The target is a GNAT family acetyltransferase from an unclassified Geomicrobium.

Target sequence: MKMTPIHNEDENEVITFLLASTWPFHRSVSSSDEEYRKVFQSFYMNRNNQAFWIENDAEKVGLLVIEDINDDIPFIDMRLAERFRGQGLGKQCLHWATDYIFQLPQKKYRIEGHTKVANIAMRKTFHACGYVKEGYFRDAWENSDGSLEDCLCYAFIRRDWGKDTPTPLPVDELPF

Starting minibinder: MRYGVDPSEYGFNNRHFAQRKLERFRRRANKARAAGLDEVPLDEDQLKNLVAIAELYPDHPLVQELAPAVDQAVEALR

All structures here are computer models, and their binding outcomes are predicted rather than measured.

## R24K

Can lysine stand in for arginine in the binder's first helix? R24K leaves predicted affinity about the same. Lysine keeps the salt bridge to target D68 and the hydrogen bond to the backbone of target I73, but gives up a second salt bridge to target D71, which seems dispensable here. The starting design remains the parent sequence, on which the next variant is built.

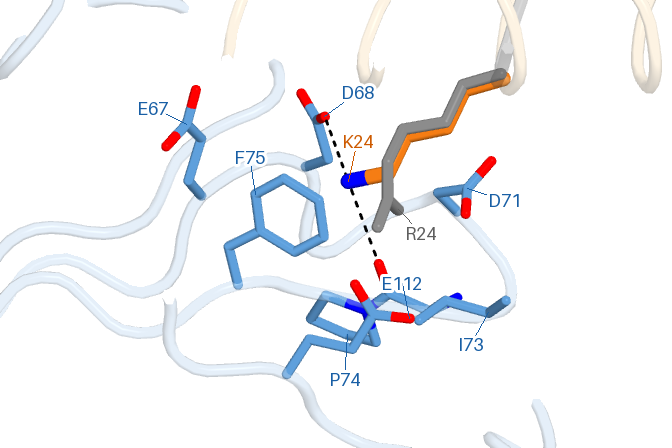
R24K near target D68, D71, I73 and F75, with the old side chain gray, the new one orange and target residues blue. In every panel, a dashed line is a polar contact in that particular model; the description keeps to bonds found in a majority of the models.

## R28L

What about a leucine one turn further along? R28L is predicted to strengthen binding and joins the parent sequence. Neither side chain makes a lasting contact with the target, and binder N49 loses its hydrogen bond to target N46, so the contacts don't explain the gain.

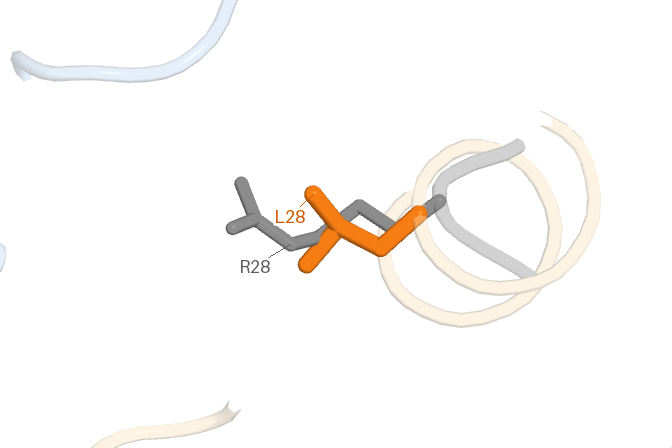
R28L, with no target residue close enough to draw.

## K31M+Q46D

What happens with one mutation in each of the first two helices? Predicted affinity falls sharply with K31M+Q46D. In the parent sequence, K31 forms a salt bridge with target D72 and Q46 rests against target N48. Methionine cannot form that bridge, and aspartate adds a negative charge, but the variant cannot be placed reliably on the target and neither mutation can be singled out.

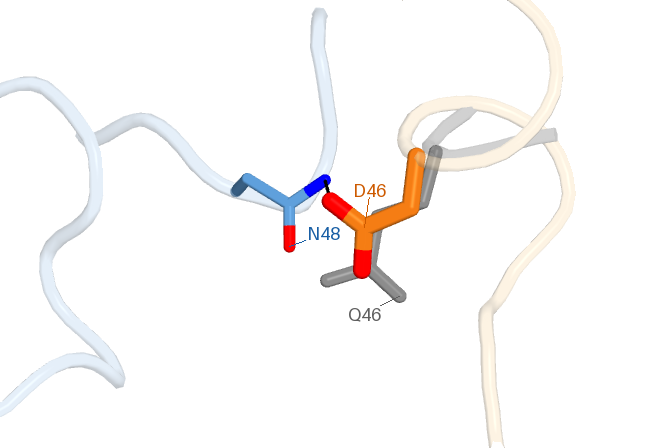
Q46D beside target N48.

## E9R+R20A

Suppose the opening loop gains an arginine and the first helix loses one? E9R+R20A is predicted to bind worse. Position 9 keeps its contacts with target K38 and S42. R20 lies against target F75 and H114, whereas alanine reaches only F75, and binder H16 also loses its hydrogen bond to H114 and some packing. That points tentatively to R20A, and new backbone hydrogen bonds to target A140 and E142 apparently don't compensate.

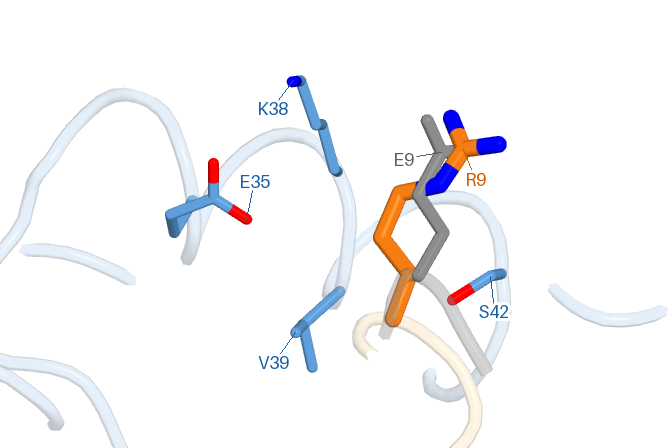
E9R near target K38 and S42, with the old binder overlaid on the new pose.

## E9D+F17L

How do smaller side chains of similar character fare? E9D+F17L is predicted to destabilize the complex greatly. Aspartate preserves the loop's contacts at position 9. In the first helix, however, leucine touches target R27 and F75 but misses H114 and W141, both of which F17 reaches. Binder H16 loses its hold on target H114 too, making the missing aromatic ring the likelier cause.

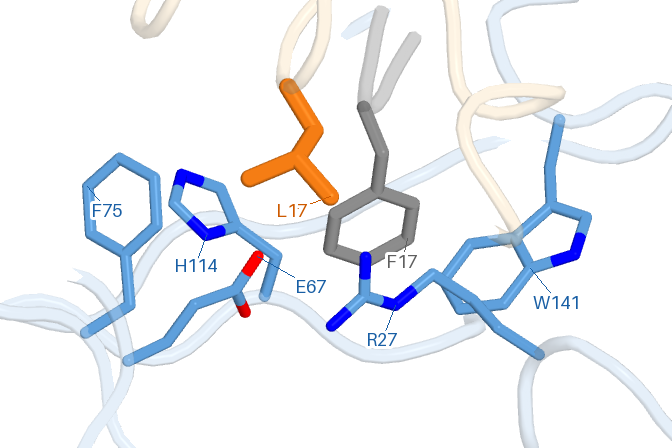
F17L among target R27, F75, H114 and W141.

## D43Q

Does glutamine suit the loop just before the second helix? D43Q is predicted to weaken binding. Aspartate sits against target R47 and hydrogen-bonds to target N48, while glutamine only grazes them. A short, negative side chain probably fits better beside that positive arginine.

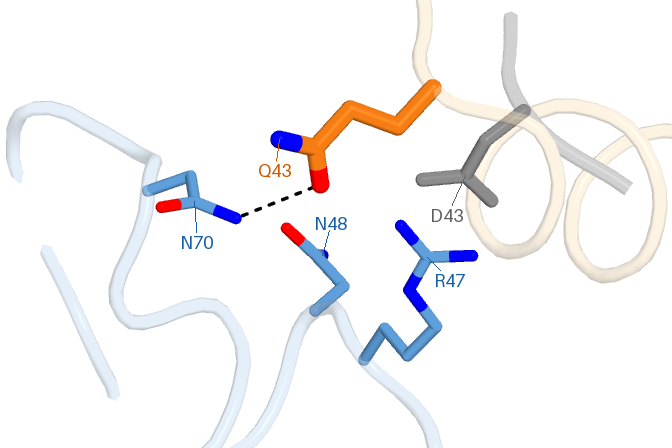
D43Q near target R47, N48 and N70.

## D6Y

What does an aromatic ring do early in the opening loop? With D6Y, predicted affinity falls. Tyrosine lies against target K38, which aspartate hardly reaches, so more contact is no guarantee of improvement. Losing a longer-range attraction to the lysine may be the cost.

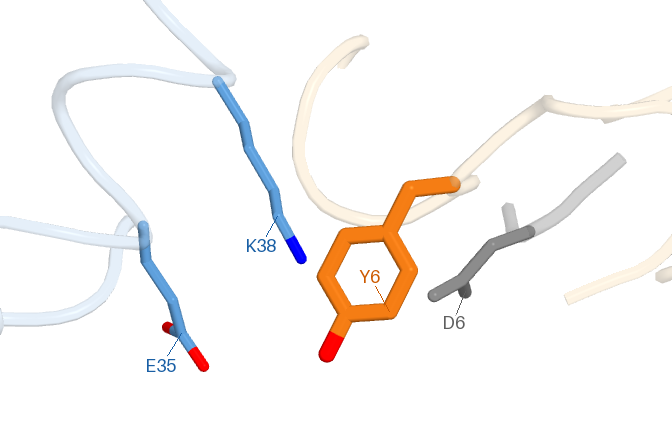
D6Y near target E35 and K38.

## N49E

How does the second helix take to another acid? N49E is predicted to stabilize the complex and is carried forward. Asparagine only brushes target N46 in the current parent sequence, while the longer glutamate hydrogen-bonds to it. The extra reach may explain the gain.

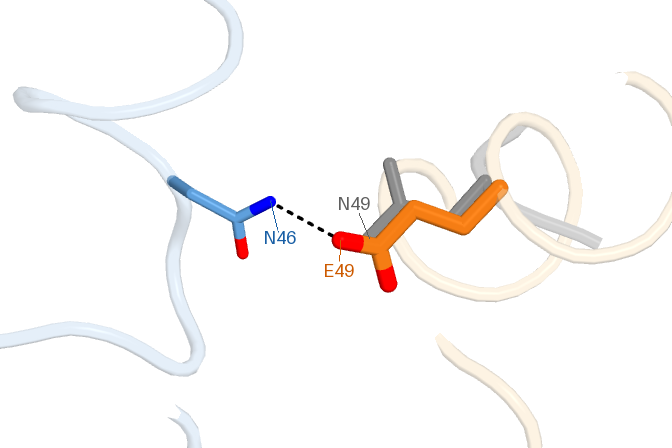
N49E beside target N46.

## N13L+R24K

What if lysine returns alongside a loop mutation? Predicted affinity rises with N13L+R24K, and both enter the parent sequence. K24 again keeps the salt bridge to target D68 and drops the one to D71. N13 skims target E142 and S144, while L13 has no consistent partner.

Nearby, binder S8 gains a hydrogen bond to target K38 and binder F12 settles onto target V39 and S42, although the second helix loses polar contacts, including E49's new bond. Since R24K alone made little difference earlier, L13 may help by repositioning the loop, but it is never tested separately.

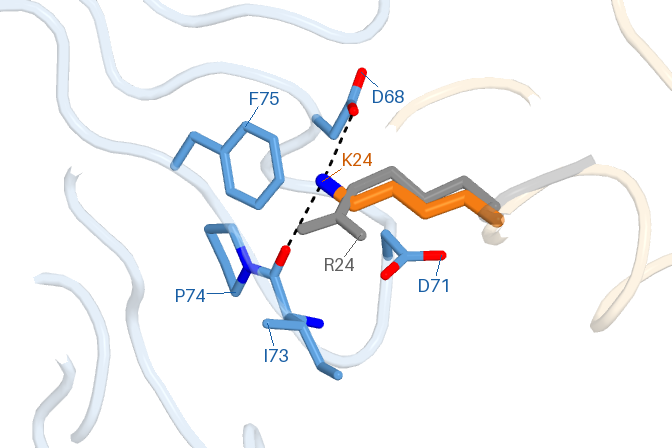
R24K, from N13L+R24K, near target D68, D71, I73 and F75.

## F17K

Can a positive charge replace the ring at position 17? F17K is predicted to bind worse. Lysine finds a salt bridge with target E67 and still touches F75, but abandons target R27, H114 and W141. One charge pair apparently cannot replace the broad packing of a flat ring.

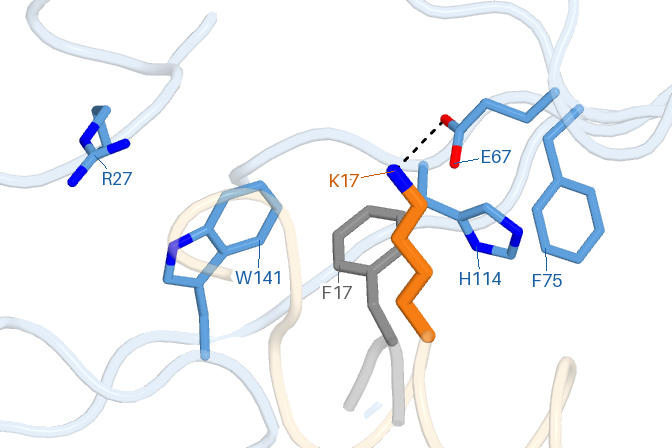
F17K among target R27, E67, F75, H114 and W141.

## S8Y

What follows when a loop serine becomes tyrosine? S8Y is predicted to weaken binding substantially. The hydrogen bond to target K38 disappears, and tyrosine makes only glancing contact with target S28. The binder shifts, and its F12 comes away from target V39, S42 and F43, suggesting that this loop arrangement cannot accommodate the bulk.

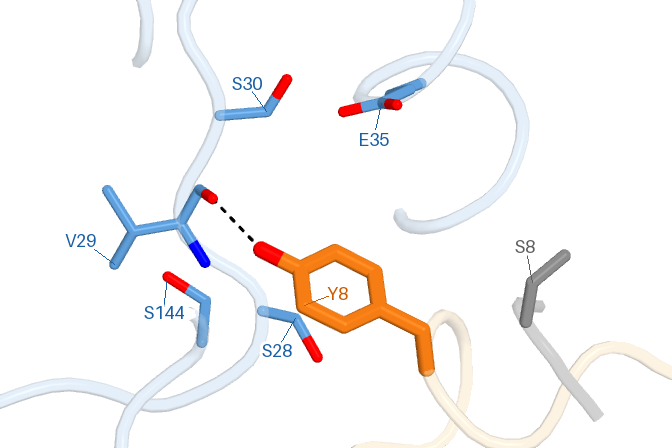
S8Y near target S28, V29 and E35, with the old binder overlaid on the new pose.

## F12V+N14W

Can the loop carry an aromatic ring two positions later? F12V+N14W brings a steep fall in predicted affinity. Tryptophan lies against target R27, A140 and W141, where asparagine made little contact, but valine loses F12's whole patch of target V39, S42 and F43. Binder F17 also loses target W141, and binder H16 its hydrogen bond. Both the vacated patch and crowding by tryptophan could contribute.

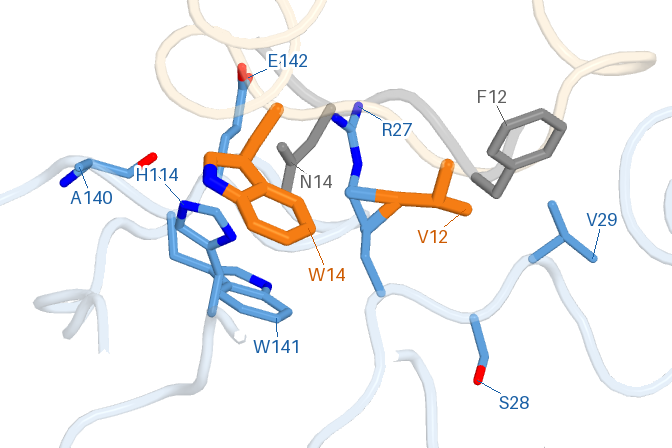
F12V+N14W near target R27, A140, W141 and E142.

## H16Y

Is tyrosine interchangeable with the first helix's histidine? H16Y is predicted to destabilize the complex severely. H16 hydrogen-bonds to target H114 and nestles against target F137, A140 and C151. Tyrosine retains only packing with H114, and the binder moves. The site seems to need a smaller ring with a well-placed polar atom.

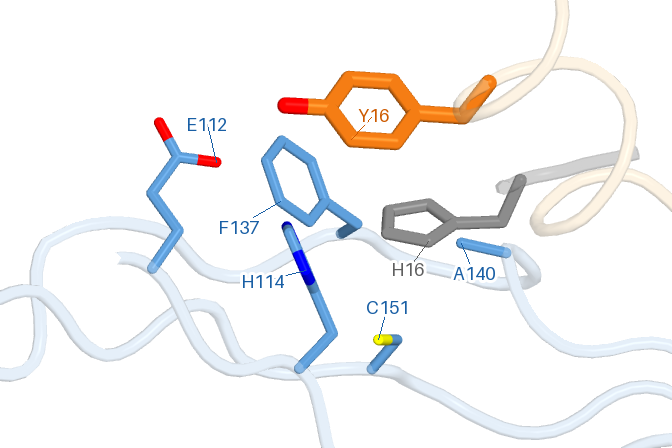
H16Y among target H114, F137, A140 and C151.

## R20H

How does histidine do at position 20? Predicted affinity falls with R20H. Both side chains lie against target F75 and H114, so the local contacts offer no clear explanation. Binder F12 does lose touch with target V39, hinting at an effect on the loop.

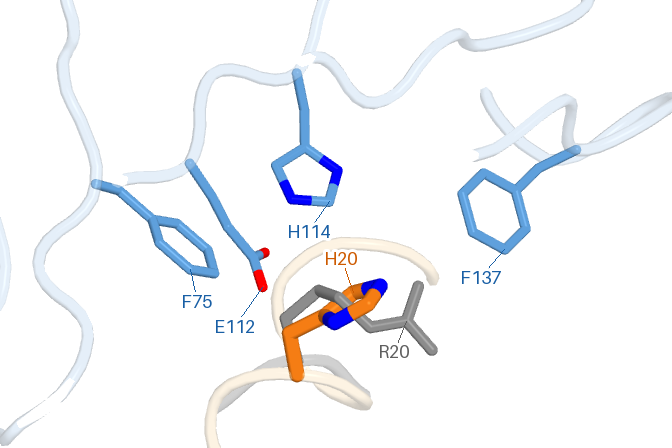
R20H near target F75, E112 and H114.

## E49S

Does serine at position 49 change anything? E49S leaves predicted binding essentially level, so the parent sequence keeps glutamate. By now E49 has lost its hydrogen bond and sits near the similarly charged target D68. Serine removes that repulsion but scarcely reaches target N46, and binder K21 loses packing against target E67 and D68. These effects may cancel.

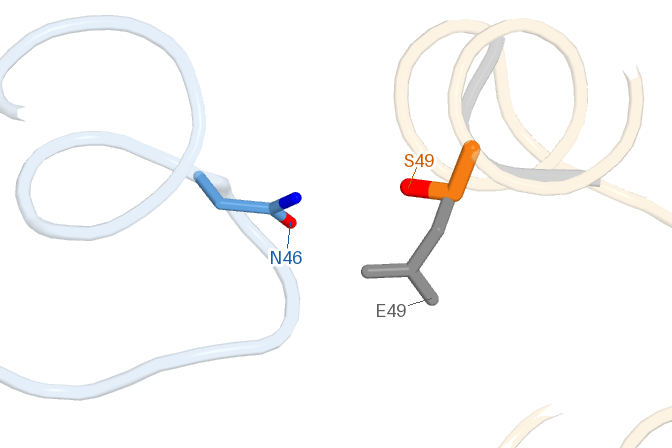
E49S beside target N46.

## F12Y+F17A

What if two phenylalanines change together? F12Y+F17A is predicted to weaken binding. Tyrosine preserves the loop's packing on target V39, S42 and F43 and adds a hydrogen bond to the S42 backbone. Alanine gives up nearly everything F17 touches, so it is the more plausible cause, though tyrosine's own effect remains unknown.

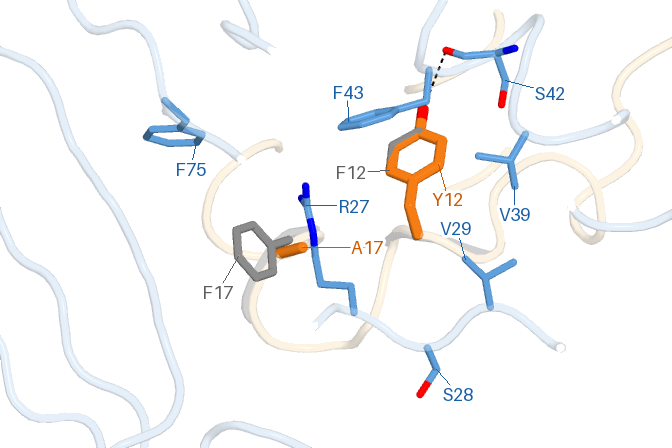
F12Y+F17A near target R27, V39, S42, F43 and F75.

## H16F+F17Q

Can phenylalanine move back one place in the first helix? H16F+F17Q is predicted to bind far worse. F16 contacts target H114, F137 and C153, but cannot make histidine's hydrogen bond. Q17 touches only target H114, leaving R27, F75 and W141 behind. Either loss could matter, as earlier single mutations at both positions suggest.

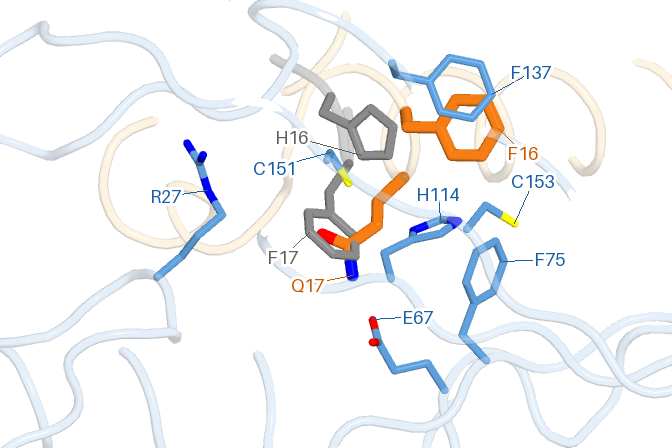
H16F+F17Q among target R27, F75, H114, F137 and C153.

## The final design

The best design carries N13L+R24K+R28L+N49E. It is predicted to bind far better than the start, and its interface is modelled with confidence.

Final sequence: MRYGVDPSEYGFLNRHFAQRKLEKFRRLANKARAAGLDEVPLDEDQLKELVAIAELYPDHPLVQELAPAVDQAVEALR

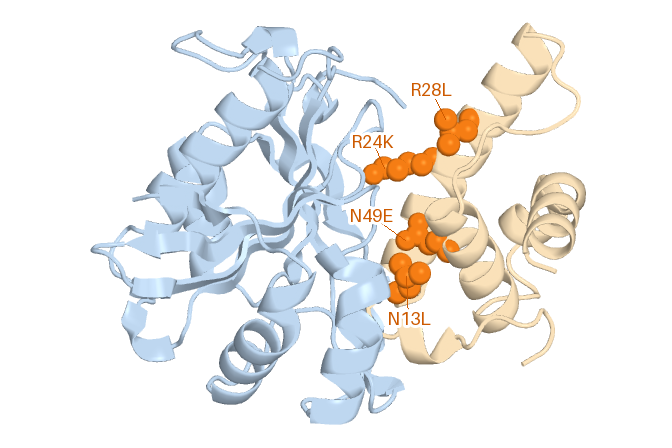
The final complex, with the target pale blue, the binder pale orange and side chains that differ from the start as orange spheres.

## What this target wants

The predictions favor a first helix that gathers around target F75 and H114: a compact, hydrogen-bonding histidine at binder position 16, a phenylalanine at 17 that also reaches target R27 and W141, and a long arginine at 20. Further along, positive side chains at binder positions 21, 24, 27 and 31 meet the target's acidic E67, D68, D71 and D72. Either lysine or arginine serves at 24.

In the opening loop, they favor a small hydrogen-bonding residue at 8 for target K38 and an aromatic ring at 12 for target V39, S42 and F43. On the other flank, binder D43 and D45 complement target N46, R47 and N48. Leucine is favored at 28, and possibly at 13, without steady target contact, while position 49 accepts glutamate or serine in the final setting.

The predictions argue against tyrosine at binder positions 6 or 8, larger rings at 16, removing the rings at 12 or 17, shortening 20, glutamine at 43 and the pair K31M+Q46D. New contacts that come at the expense of F12, H16 or F17 consistently go with lower predicted affinity.